Editing a minibinder against an Aeromonas acyltransferase

The target is an acyltransferase from Aeromonas, or possibly one domain of it: MFDRLLFMLLGRLSSKNYICLPFLSLFRRKTRVFINGSGNHIISLSKNISHSTFELSGDNITLDIKNGCNINGLTLVIKNEGGKPLLVSIGQNCSFEGGRILIADSAGLSIGDNCIFSWGLNILTSDMHSILDLEKSGRINNGKEIVIDDDVWCGINVSIMKGSKIPEGVVIGAGSVIRANDIMCKRSIYSGNPVALIKKNIHWCRERL

The starting binder has 78 residues: SHRRITITITIVYMGGGAYNARLVFEADDGDYLAIQLNSNLSRRDLRRILRTARRVARRLRRRGNDVTIIVRFFRADD

Folding the sequences together gives this model.
């Protein structure tokens, strides 16, 4: 009860941005929020966020974190210099044990429910710097959205690169690199760089049986 | 349970009627939250920020804490 009321006290710090965060919970857990720009919305229904940094640069960014997540040591940087609406969403009951997420080039991120991301995570929707063809005009390495469906479990030191789509129930082995052209089956184990199918028709659970 | 909490609001005038602000909430037991707003804030926005800080302070005091609000002003180039 009291957490919701204090949560609402931070609902609007300025006319330029909307901030709806669980203040008491974040205050106890050493988190930093940086907003550089206008029209941005940062909303978390999750209380368990610790030692994390959220940086929003640009305009019209929505960062939406659903209920029940456990976020430890996450660095989340979102850049939206083009100004078109950009959504970064994290579903219910996700766990992060460190890592870095970089969102740029107007390419957003969607993470479903019940995902676990282990230590050393990297998620990047952009290469940041531009590569241009010597003979043609225009950038050849544009950013690409990332979609991670429900019930995904990533082992330690996994990198998820621009344009990746990870289907429901997939397990990614430690040290793997996922790319846009990696086509995966639901509820399967993949590992490596490039990733390869290890086993189909699996179900993982949090308990150590 | 009874803690000393400082709310520091650092305001930087950026010129042209625009401001940046940083809010830092610190307790003597190491609890910490920082919110940085580099958003070309207006004077009206600053009043809203100060009002919000006073509301947070009241809530923290009702929970038994000793709360101090510090406001600092700077110009860019300082």
């Amino acid at each position: 009860m009291f957490d919701r009321l204090l949560f609402m006290l931070l609902g609007r710090l300025s006319s330029k941005n909307y901030i709806c965060l669980p203040f008491l919970s974040l205050f106890r857990r050493k988190t930093r929020v940086f907003i550089n720009g206008s029209g941005n919305h940062i909303i978390s229904l999750s209380k368990n966020i610790s030692h994390s940094t959220f940086e929003l640069s640009g305009d019209n960014i929505t960062l939406d974190i659903k209920n029940g997540c456990n976020i430890n040591g996450l660095t989340l940087v979102i850049k939206n210099e083009g100004g078109k609406p950009l959504l970064v969403s994290i579903g219910q009951n996700c766990s992060f044990e460190g890592g870095r997420i970089l969102i740029a080039d107007s390419a957003g991120l969607s993470i479903g429910d019940n995902c676990i991301f282990s230590w050393g995570l990297n998620i990047l929707t952009s290469d940041m710097h531009s590569i241009l063809d010597l003979e043609k005009s225009g950038r050849i390495n544009n950013g690409k959205e990332i979609v991670i469906d429900d019930d995904v479990w990533c082992g330690i030191n996994v990198s998820i690169m621009k344009g990746s789509k990870i289907p429901e129930g997939v397990v990614i082995g430690a040290g793997s690199v996922i790319r846009a052209n990696d086509i995966m089956c639901k509820r399967s184990i993949y590992s490596g760089n490039p990733v390869a199918l290890i086993k189909k028709n699996i179900h993982w659970c949090r308990e150590r049986l | 349970s009874h803690r000393r909490i400082t709310i520091t609001i650092t305001i930087v005038y950026m010129g042209g009627g625009a401001y940046n602000a940083r809010l830092v909430f610190e307790a003597d037991d190491g609890d910490y939250l920082a919110i940085q707003l580099n958003s070309n804030l207006s004077r009206r926005d600053l009043r809203r920020i100060l009002r919000t800080a006073r509301r947070v302070a009241r809530r923290l005091r009702r929970r038994g804490n000793d709360v101090t609000i510090i406001v600092r002003f700077f110009r860019a180039d300082d």

The binder's third strand pairs, backbone to backbone, with the target strand running from T31 to N36. The binder's helix lies along target L6, L9 and L13 and reaches the target loop from S14 to N17, while its sheet meets target F23 and F27. All structures and binding outcomes here come from computation, not from measurement.

Each mutant is made from the best design so far, called the parent, and judged against it. Edited residues always belong to the binder.

What happens with Y32->V + R48->F? Y32, on the pairing strand, rests against target K30 and R32, and R48, on the helix, against target R12, L13 and S14. The pair is predicted to be strongly deleterious. The binder can no longer be placed reliably, so there are no contacts to interpret, and neither edit can be blamed alone.

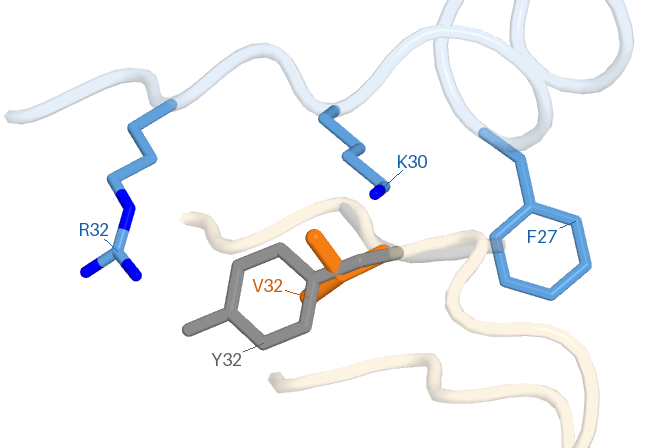
Y32->V near target F27, K30 and R32, with the old side chain gray, the new one orange and target residues blue. Dashes in these pictures mark polar contacts in a single prediction; the text goes by what most predictions agree on, which may be fewer bonds.

How about A34->E + R48->V? A34 holds target T31 and V33 through its backbone alone, and R48 again starts against target R12, L13 and S14. This mutant is more likely to bind, by the model, and becomes the parent. E34 keeps the strand pairing and adds a salt bridge to target R32, while V48 touches only target R12. The charge pair is a plausible reason, though the edits were not tested separately.

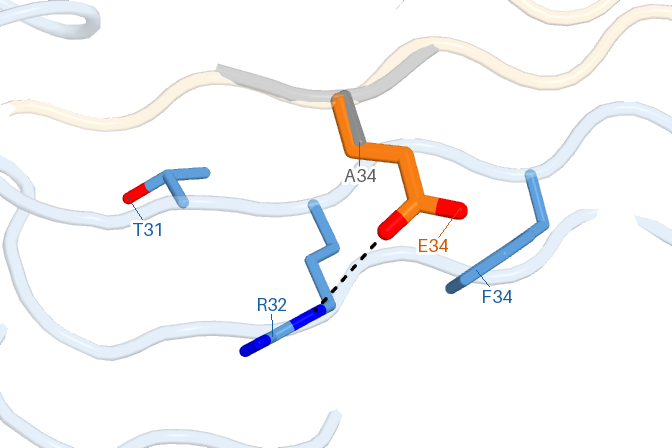
A34->E with target T31, R32 and F34.

Does Y32->F matter? It takes the hydroxyl off the ring lying against target K30 and R32. The edit is predicted to be neutral and is not kept. Phenylalanine makes the same contacts, including backbone hydrogen bonds to target F27 and K30, so the hydroxyl seems to add little.

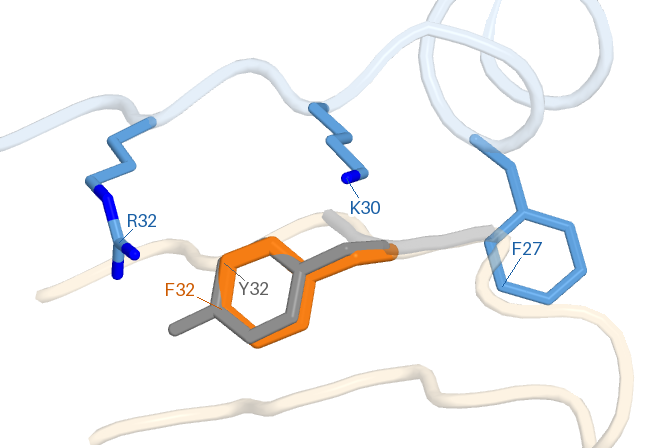
Y32->F with target F27, K30 and R32.

What does a charge reversal, R59->E, do on the helix? In the parent, R59 touches target L5. Predicted binding is about the same, and R59 stays. The glutamate meets target F2 and L6 instead, and binder T52 leaves target L9. Neither side chain forms a salt bridge in these models, which may be why the charge matters little.

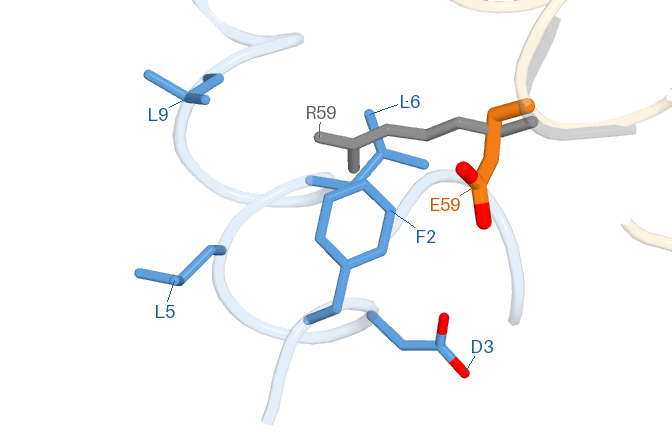
R59->E with target F2, L5, L6 and L9.

What of S39->M, in a binder loop? The serine sits against target K16 and hydrogen bonds to target N17 and the backbone of target G37. The edit is expected to hurt. Methionine touches target N17 and I35 and bonds through its backbone to target S15, but the serine's bonds are gone, and binder D45 moves from target S15 to S14. A long nonpolar side chain probably disturbs this polar network.

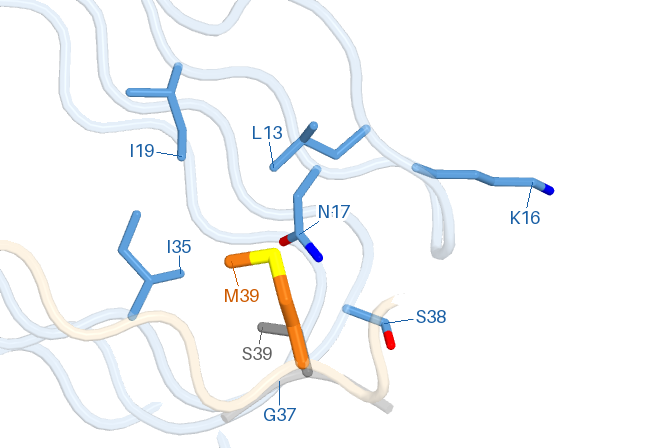
S39->M with target K16, N17, I35 and G37.

Where does I35->L + D45->Q lead? Binder I35 only grazes target L10, L13, I19 and V33. D45, on the helix, touches target S14 and hydrogen bonds to the side chain and backbone of target S15. The model makes this mutant far less likely to bind. L35 reaches target F7 and V33, but Q45 hardly meets target S15, and binder I49 and T52 both lose target L13. The helix appears to loosen, and either edit could contribute.

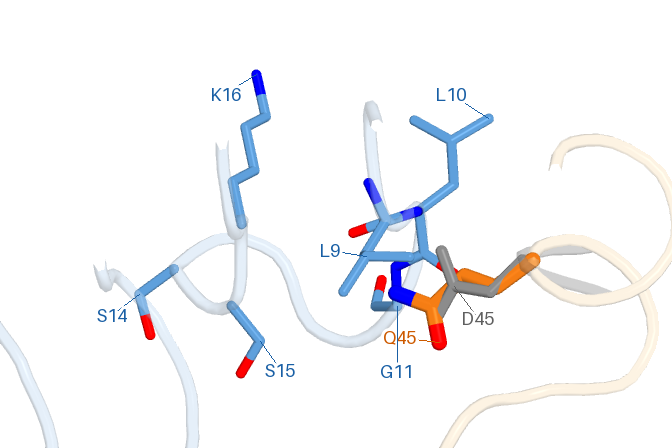
D45->Q with target S14, S15 and K16.

Would R63->L change anything? This helix arginine only brushes target L24. The edit is predicted to be neutral, and the parent stands. Leucine finds no lasting contact, presumably because the position lies at the rim of the interface.

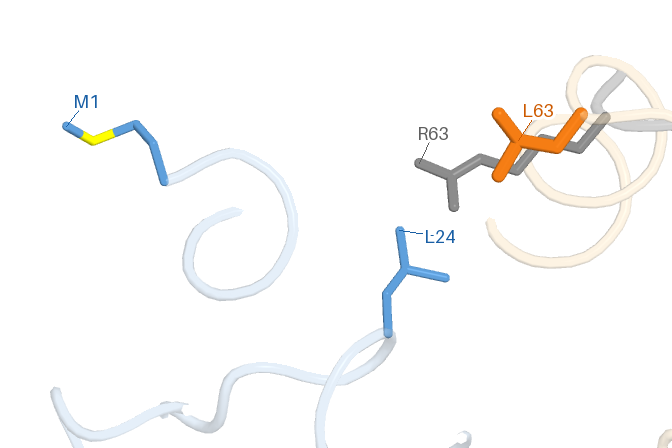
R63->L with target M1 and L24.

And D31->A, which trims a strand residue lying against target F27 and R28? The mutant is about as likely to bind as the parent, by the model, and is set aside. Alanine keeps target F27 and gives up target R28, suggesting that the contact with this arginine is worth little despite the opposite charges.

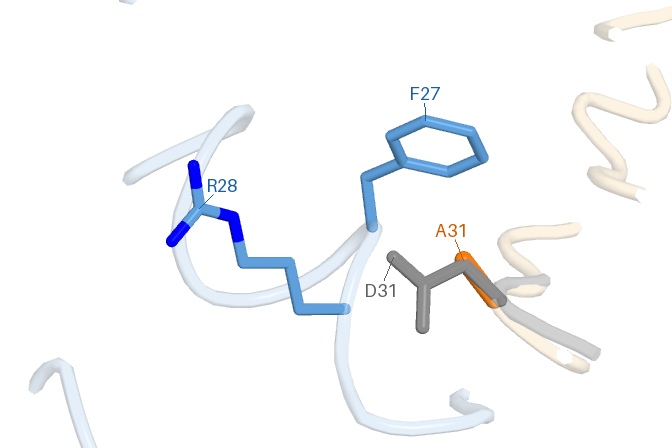
D31->A with target F27 and R28.

What does a larger ring, Y32->W, do where tyrosine meets target K30 and R32? It is expected neither to help nor to hurt, so Y32 remains. Tryptophan keeps those neighbors and adds target T31, but loses the backbone bond to target F27. This spot seems to accept aromatic rings of different sizes.

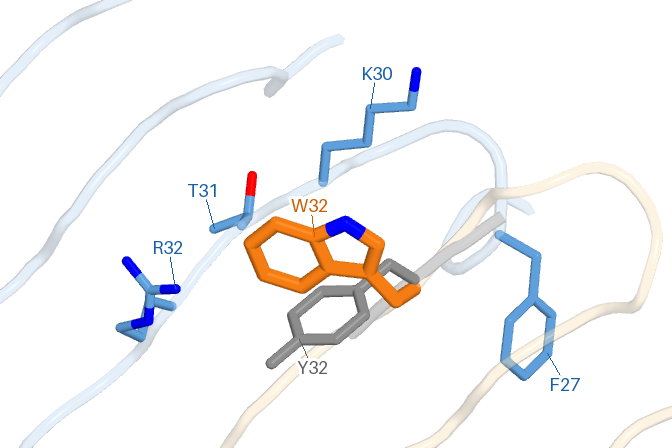
Y32->W with target F27, K30, T31 and R32.

How does D45->Q fare alone, replacing the aspartate that touches target S14 and bonds to target S15? It is predicted to be deleterious. Glutamine turns to target L13 and bonds to its backbone, while binder I49 and T52 lose that leucine. The longer side chain probably unseats the helix. The earlier pair fared worse still, so I35->L likely added harm there.

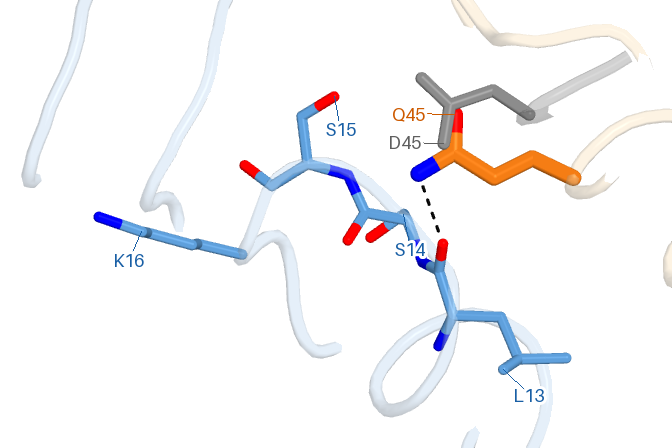
D45->Q with target L13, S14, S15 and K16.

What follows from I49->W, at a helix position that rests on target L13? Binding becomes less likely, by the model. Tryptophan contacts target L10 instead, and binder D45 loses its bond to the backbone of target S15. The ring may be too bulky to let the helix sit as before.

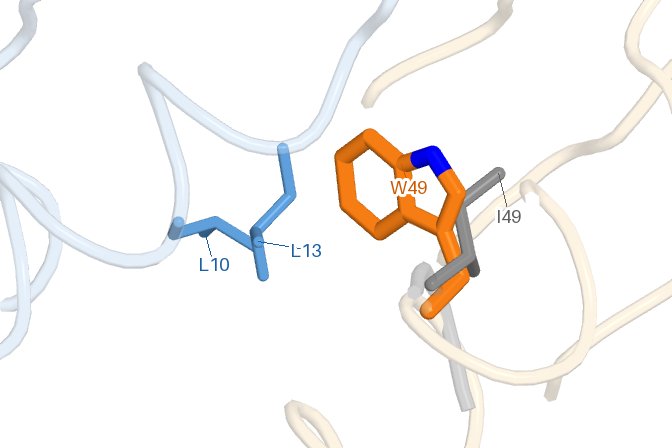
I49->W with target L10 and L13.

What would you expect of S39->Q + D45->I? S39 hydrogen bonds to target N17 and G37, and D45 to target S15. Together the edits are expected to hurt badly. Q39 touches target I35 and G37, and I45 touches target L13 and S14, but those hydrogen bonds vanish, and binder I49 and T52 come off target L13. Simple contact apparently cannot replace the bonds to these loops, although each edit's share is unknown.

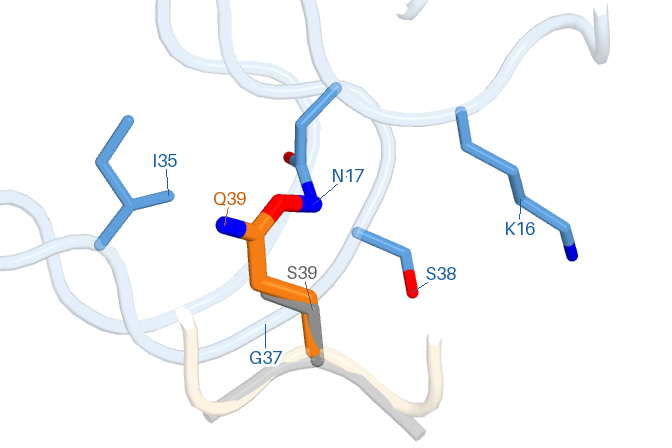
S39->Q with target K16, N17, I35 and G37.

What about I35->Y, on the pairing strand, where isoleucine only just reaches target L10, L13, I19 and V33? The edit is predicted to be strongly beneficial, and this mutant becomes the parent. Tyrosine nestles among target L10, L13, F23 and V33 and hydrogen bonds to the backbone of target L10. Around it, binder L23 gains target L13, binder F25 trades target F23 for L10, and binder Q36 bonds to target N36, though binder V56 loses target F23. The ring probably fills a hydrophobic pocket that isoleucine left partly empty, with a backbone partner to satisfy its hydroxyl.

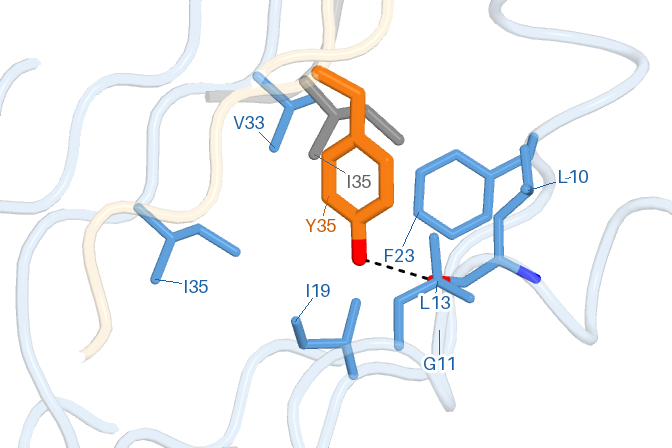
I35->Y with target L10, L13, I19, F23 and V33.

How much difference does one methylene make, in D45->E? In the new parent, D45 hydrogen bonds to target S15. The mutant is far less likely to bind, by the model. Glutamate bonds to the backbone of target S15 instead, binder Y35 loses its hydrogen bond, and binder L23 and F25 lose their new contacts. Since the charge is unchanged, length is the likely problem, as it may have been for glutamine.

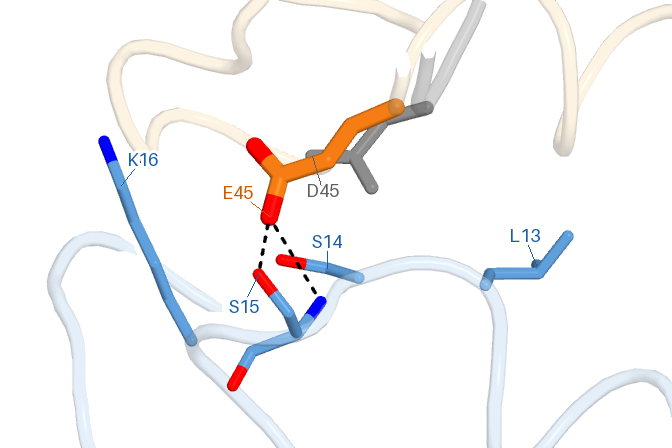
D45->E with target L13, S14, S15 and K16.

What comes of L33->K, where the strand's leucine lies against target F23 and F27? It is expected to hurt a great deal. Lysine keeps only target F23, the binder shifts, and binder Y32 loses its backbone bond to target F27. Burying a charge beside these phenylalanines is probably costly.

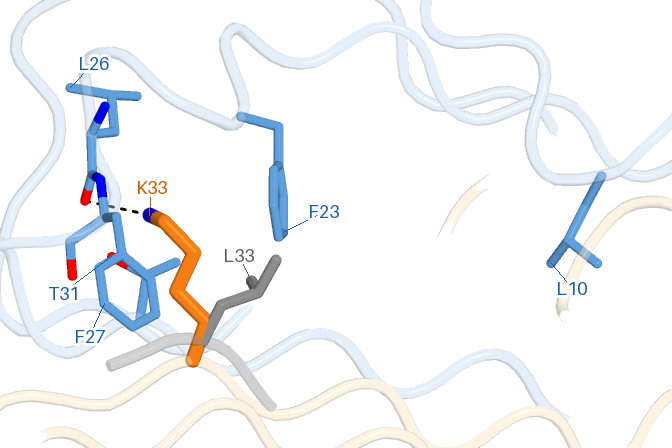
L33->K with target F23, L26 and F27.

And F25->Q, on the second strand, where the ring touches target L10 and F27? The prediction is strongly deleterious. Glutamine meets target L24 instead, and the binder changes position, with binder I5 losing target F27 and binder L23 losing target L13. A polar amide seems a poor substitute for a ring in this hydrophobic cluster.

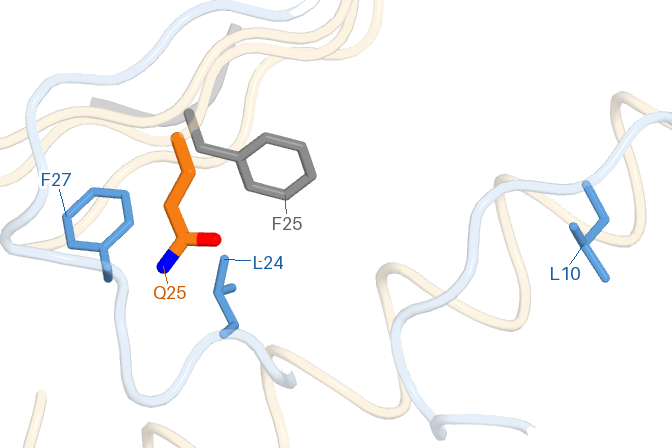
F25->Q with target L10, L24 and F27.

How does L33->R + I49->L turn out? L33 contacts target F23 and F27, and I49 contacts target L13. By the model, binding is far less likely. No dependable arrangement of the complex emerges, so contacts cannot explain the result. The lysine mutant makes a charge at position 33 the natural suspect, but I49->L was never tried alone.

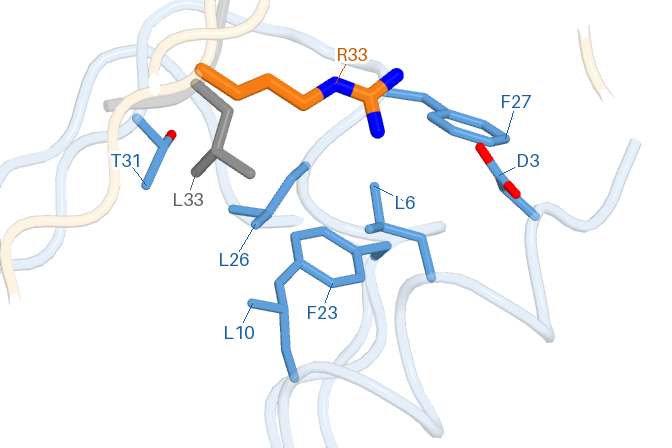
L33->R with target F23, L26 and F27.

The best design carries A34->E + I35->Y + R48->V and is predicted to be far more likely to bind than the start, with a confidently modelled interface: SHRRITITITIVYMGGGAYNARLVFEADDGDYLEYQLNSNLSRRDLRVILRTARRVARRLRRRGNDVTIIVRFFRADD

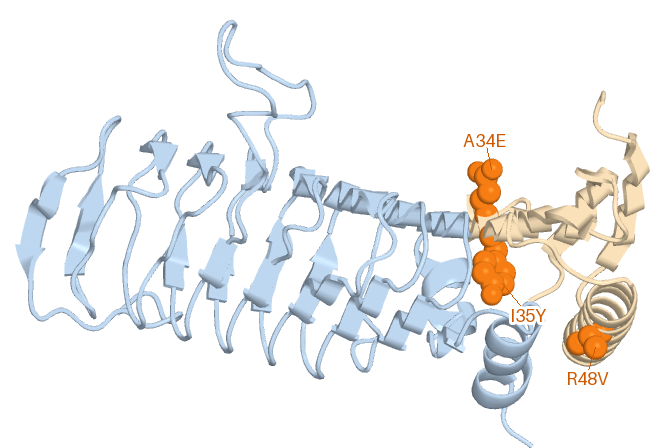
The final complex, with the target pale blue, the binder pale orange and the side chains that differ from the start as orange spheres.

So what does this target want? The predictions favor a binder strand, from position 32 to 38, paired with the target's own strand and backed by hydrophobic packing. The clearest gain is tyrosine at binder position 35, reaching among target L10, L13, F23 and V33 and bonding to the backbone. They also favor nonpolar binder F25 and L33 against target F27 and its neighbors, and a medium-sized I49 on target L13. At the target's loops they favor short hydrogen-bonding side chains, binder S39 and D45. Glutamate at binder position 34 complements target R32, though its benefit was seen only together with V48.

On the binder, position 32 accepts any of the aromatic rings tried, and positions 31, 59 and 63 each tolerate the one substitution tested. The predictions argue against a positive charge at 33, a polar amide at 25, a bulky ring at 49, and longer or nonpolar side chains at 39 and 45, even when the change is as modest as aspartate to glutamate.